Our target is an AraC effector-binding domain-containing protein from Bacteroidota.

Target sequence: MTTNQQWIMLSEPKSEHRNAMYYVAIAKTVHMYDIPDVLPPLIPEVKQWMQERGIKASGVDFFLYKSMNEEGMLECEAGFPVSQAVEGEGTVIAGVFPEGNYASIVYTGDFKDMMQGHVALEKWIAEQGLTEVKQVGNEKTQWGGRTEFYLVDPELEPDPEKWQTEIVFKLAD

Starting minibinder sequence: SRLALGKELYQMNPPQFEFFMLEQWKAAHGLTPETMKKKTDEEFTEMLDKFYLDNMQDYFEMEAEYKAQ

Every structure and binding effect described here is computed, and none is measured.

We begin with Leu22Gln + Glu63Ile, which is predicted to bind better than the starting design and becomes the incumbent, our best so far. In the binder's second helix, Leu22 only grazes the target, whereas Gln22 hydrogen-bonds to target Thr141. In the fourth helix, Glu63 sits near another negative charge, target Asp113. Isoleucine removes that pairing and still rests against target Gln116, though no longer against Met115. Elsewhere, binder Tyr10 loses its hydrogen bond to target Lys112. Either the new bond or the relief of repulsion could explain the gain.

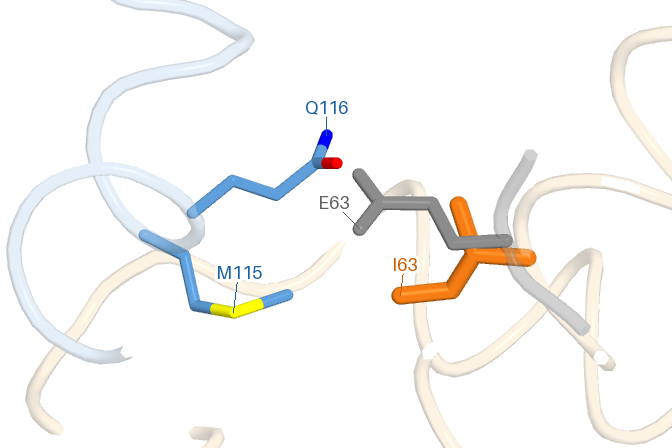
Glu63Ile, with the old side chain in gray, the new one in orange, and target Met115 and Gln116 in blue. Here and below, any dashes link polar atoms that lie close in one sampled model; some don't hold up in repeat predictions, and the text doesn't count them.

Gln16Met + Glu18Arg + Phe19Met is far less likely to bind, by the model, so we keep the incumbent. All three positions lie in the second helix. Binder Gln16 leans on target Met32 and Tyr33, Phe19 covers a target patch including Met32 and Met68, and Glu18 forms a salt bridge with target Arg146. The mutant cannot be placed reliably, so we have no new contacts to read. Setting one arginine opposite another is a plausible problem, but the other changes may share the blame.

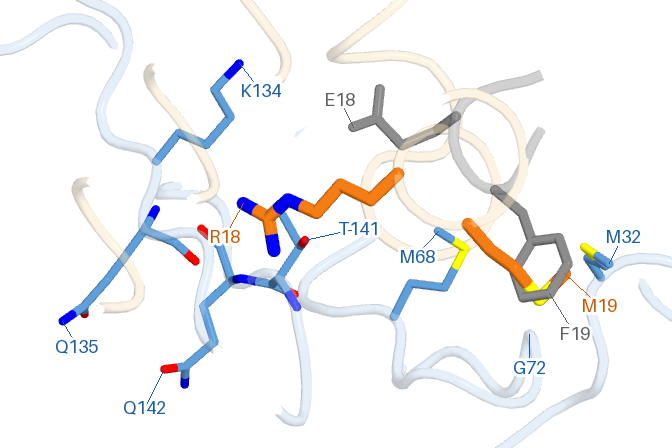
Phe19Met and Glu18Arg laid onto the incumbent's pose, with target residues including Met32, Met68, Lys134 and Thr141.

Now take Leu48Phe, in the fourth helix. It is superior by the score, and we carry it forward. Both side chains sit against target Val136, so the larger ring may simply cover that hydrophobic residue more fully. The surroundings adjust too: binder Asp41 and Phe44 draw away from Val136, while binder Phe60 picks up target Met115.

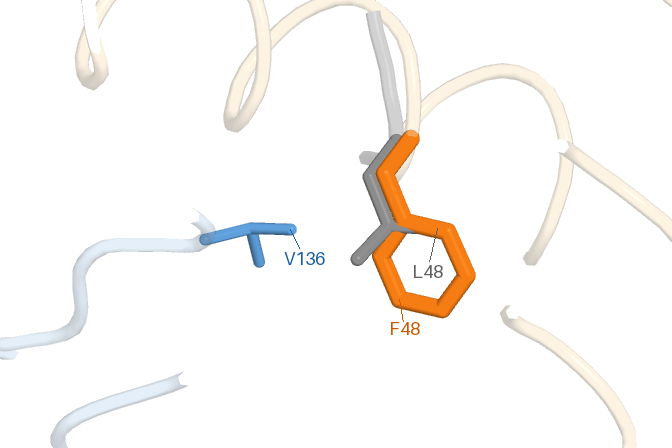
Leu48Phe beside target Val136.

One helical turn away, Phe44Leu is predicted to bind better and joins the incumbent. The phenylalanine only brushes target Val136, while leucine settles against the target loop at Gly137 and Asn138. A smaller, branched side chain seems to fit here, perhaps because position 48 now supplies the bulk. Notice that opposite swaps have helped on adjacent turns of the same helix.

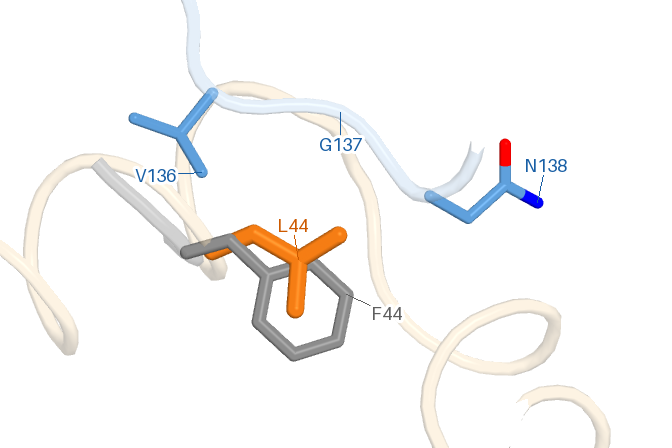
Phe44Leu with target Val136, Gly137 and Asn138.

With Asp41Lys, predicted binding is about the same, and the incumbent stays. Early in the fourth helix, the aspartate skims the target from Gln135 to Asn138. The longer lysine reaches Gln135, and binder Leu44 adds contact with target Val136. Neither side chain at 41 forms a salt bridge with the target, which may be why reversing the charge matters so little.

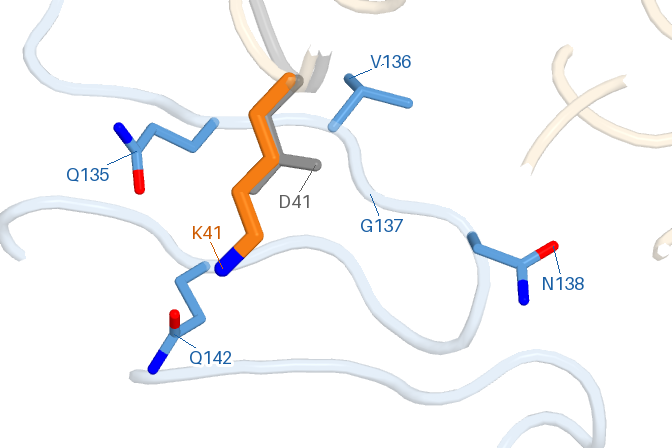
Asp41Lys near target Gln135 through Asn138 and Gln142.

Next comes Tyr10Lys + Asn13Phe + Glu18Gly, which is far inferior by the score and is set aside. In the first helix, Tyr10 lies against target Lys112, but lysine finds no lasting partner. In the following loop, Asn13 hydrogen-bonds to the backbone of target Met32; phenylalanine cannot, and meets target Tyr33 instead. Glycine at 18 gives up the salt bridge to target Arg146 and the packing against Met68 and Trp143, and it may loosen the helix. The whole binder shifts, and we cannot assign the loss to one change.

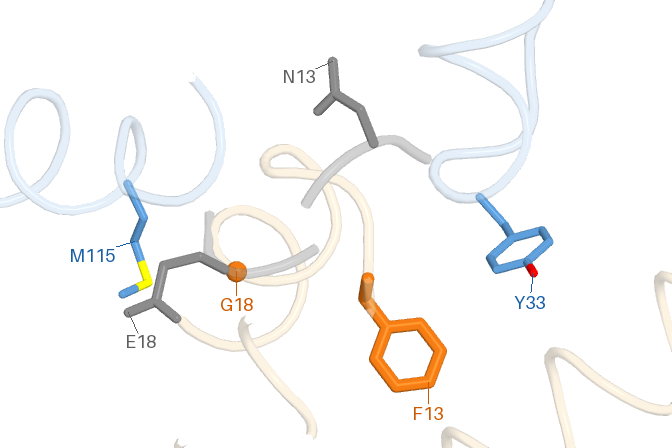
Glu18Gly and Asn13Phe with target Tyr33 and Met115, the old binder laid onto the new pose.

The mutant Glu18Pro + Leu44Phe + Asp49Gly is predicted to bind far worse, leaving the incumbent in place. Proline still touches target Trp143 but cannot pair with Arg146, and glycine at 49 erases a salt bridge to target Lys134. Both residues also tend to destabilize helices. Phe44 contacts target Val136 through Asn138, while binder Trp25 and Met56 lose target Val136 and Val119, respectively. Lost charge pairs and disturbed helices are a reasonable reading.

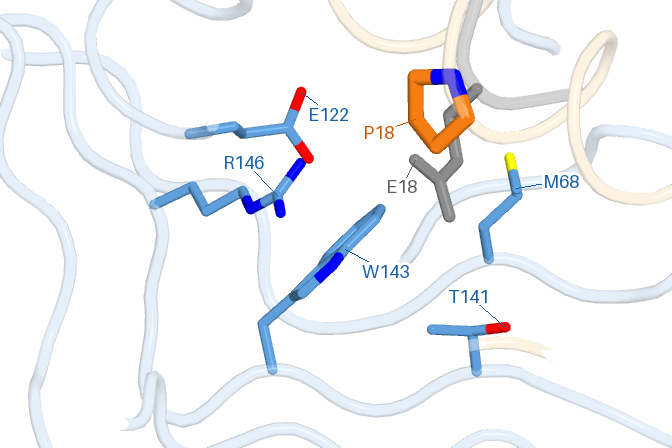
Glu18Pro among target Met68, Glu122, Thr141, Trp143 and Arg146.

What about Gln22Leu? It is about level by the score, so Gln22 remains. Leucine gives up the hydrogen bond to target Thr141 and makes only glancing contacts, while binder Phe19 gains target Glu70 and binder Leu44 gains target Val136. The bond therefore looks dispensable. That points toward Glu63Ile as the useful half of our first mutant, although the background has changed since then.

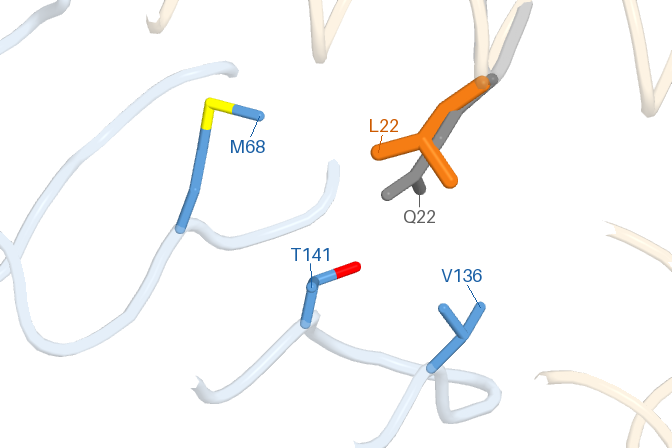
Gln22Leu with target Met68, Val136 and Thr141.

Met56Val + Gln57Asp + Phe60Leu, all in the fourth helix, is more likely to bind, by the model, and becomes the incumbent. Valine keeps methionine's contacts with target Val119 and Lys123. Where Gln57 hardly reaches that lysine, Asp57 forms a salt bridge with it. Position 60 moves from target Trp7 and Gln116 onto Val119, and binder Pro15 gains target Tyr65. Compact hydrophobic groups beside a complementary charge appear to suit this target helix, though the three changes share the credit.

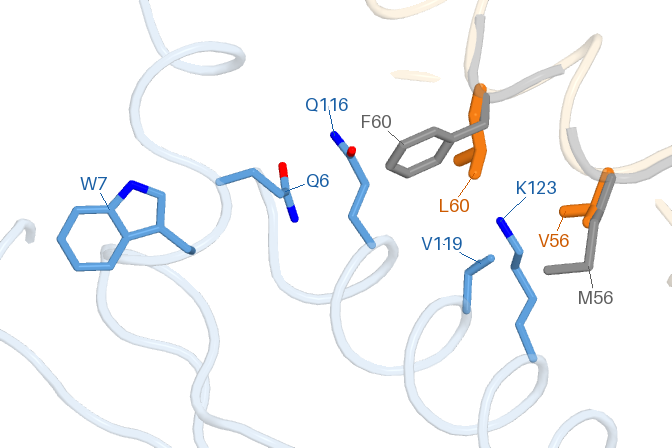
Phe60Leu and Met56Val with target residues including Trp7, Gln116, Val119 and Lys123.

For Phe17Met + Trp25Leu + Thr45Trp, the prediction is worse binding, and we keep none of it. Binder Phe17 spans target Met115 and Val119, but methionine holds only Met115. Shrinking Trp25 to leucine loses target Val136. Tryptophan at 45 does lie against that valine, at the price of threonine's hydrogen bond to its backbone. Binder Glu18 also slips off target Trp143. The added bulk apparently fails to repay these scattered losses.

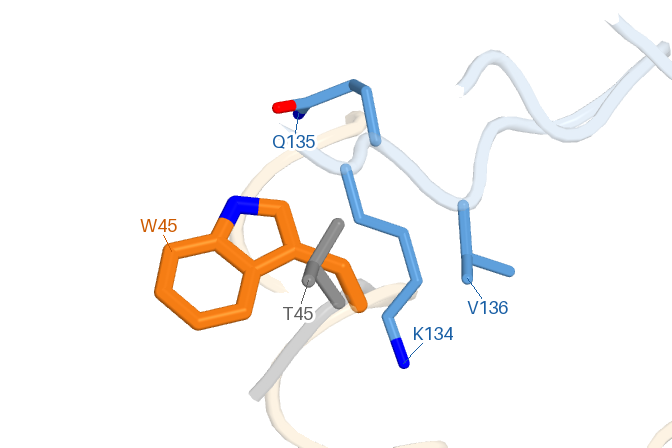
Thr45Trp beside target Lys134, Gln135 and Val136.

Lys67Ala, near the binder's C-terminus, is about as likely to bind as the incumbent, by the model, and is not adopted. The salt bridge to target Asp113 disappears, alanine touches target Trp7, and binder Tyr10 trades packing for a hydrogen bond with target Lys112. Either these contacts compensate, or a salt bridge at the helix's end contributes little.

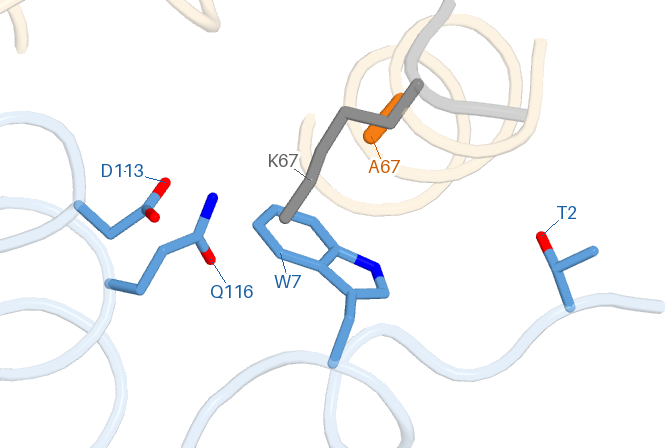
Lys67Ala with target Thr2, Trp7, Asp113 and Gln116.

Tyr10Ala leaves predicted binding essentially unchanged, and tyrosine stays. Its ring rests on target Lys112, which alanine scarcely reaches, and in the mutant binder Lys67 comes near that same positive charge. Since the whole ring can go without clear cost, this first-helix contact appears secondary.

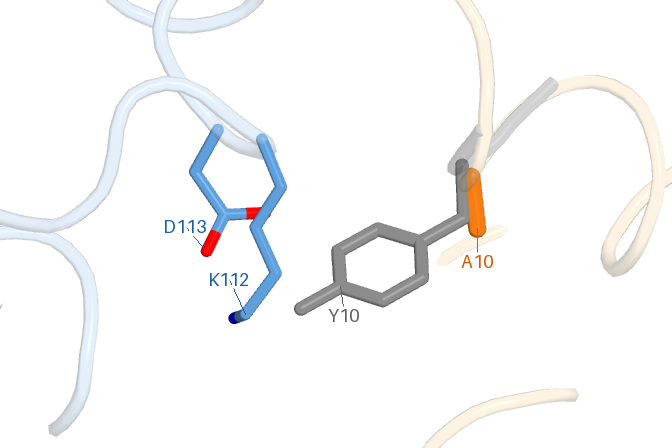
Tyr10Ala near target Lys112 and Asp113.

By the score, Phe19His + Asp41Lys roughly ties with the incumbent, which we retain. Histidine preserves phenylalanine's contacts with target Met32 and Met68, and exchanges those with Glu71 and Gly72 for a hydrogen bond to the backbone of target Glu70. Binder Lys41 again meets target Gln135. Position 19 seems to tolerate a more polar ring that still covers the two methionines.

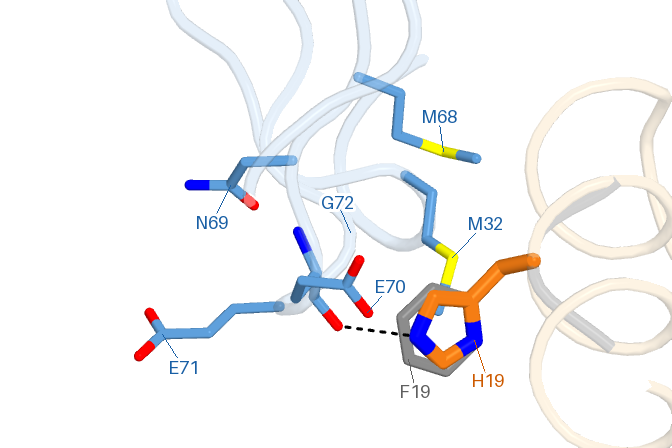
Phe19His with target Met32 and Met68 through Gly72.

Pro14Tyr + Gln16Met + Leu44Val is inferior by the score and goes no further. At the start of the second helix, Pro14 nestles against target Met114, Met115 and His118. Tyrosine loses Met114 but hydrogen-bonds to target Glu122 and Arg146, while binder Pro15 loses target Tyr65. Met16 keeps glutamine's partners, and position 44 moves from target Gly137 to Val136. The contacts do not clearly explain the decline, though proline's rigidity may help seat this helix.

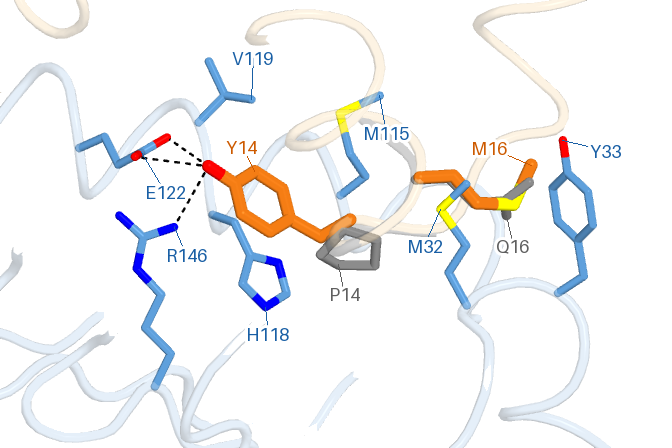
Pro14Tyr and Gln16Met with target residues including Met32, Tyr33, His118, Glu122 and Arg146.

Lys26Met, in the second helix, is predicted to bind about equally well, so the incumbent stands. Lysine makes only a passing contact with target Glu70, and methionine has no consistent partner on the target. There is probably little at this position to lose.

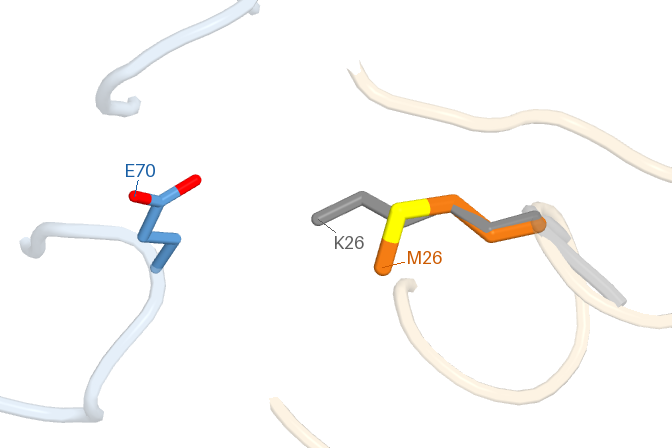
Lys26Met near target Glu70.

The best design in the series therefore carries Leu22Gln + Phe44Leu + Leu48Phe + Met56Val + Gln57Asp + Phe60Leu + Glu63Ile. It is predicted to bind far better than the start, and its interface is modelled with confidence.

Final sequence: SRLALGKELYQMNPPQFEFFMQEQWKAAHGLTPETMKKKTDEELTEMFDKFYLDNVDDYLEMIAEYKAQ

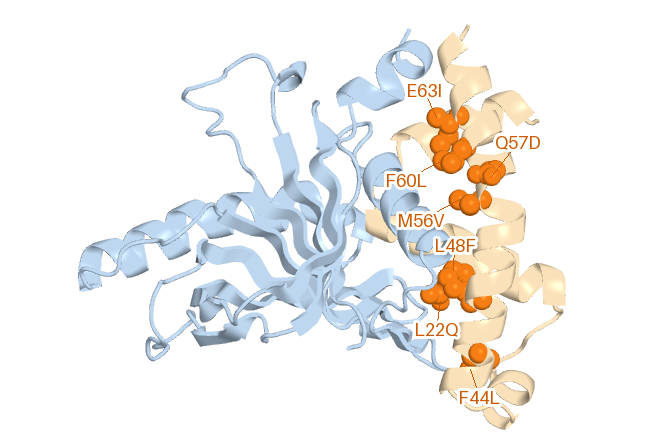
The final complex, with the target in pale blue, the binder in pale orange, and side chains that differ from the start as orange spheres.

So what does this target want? On the binder's second helix, the predictions favor keeping Pro14, Pro15 and Phe17 against largely hydrophobic target surfaces, a ring at 19 over target Met32 and Met68, and Trp25 on target Val136. They also favor Glu18 opposite target Arg146, despite the nearby target Glu122. Every mutant lacking Glu18 fares far worse, although each carries other changes too.

On the fourth helix, they favor leucine at 44 against the target loop and phenylalanine at 48 on target Val136, with Thr45 bonding to that valine's backbone and Asp49 pairing with target Lys134. Farther along, the preferred pattern is compact hydrophobic residues at 56 and 60 around target Val119, aspartate at 57 for target Lys123, and an uncharged residue at 63 near target Asp113.

Binder positions 10, 22, 26, 41 and 67 tolerate the single changes tried. What the predictions discourage are combinations that reverse the charge at 18, replace the salt-bridging acids at 18 and 49 with glycine or proline, trim the aromatics at 17 and 25, or put a bulky ring in place of Pro14.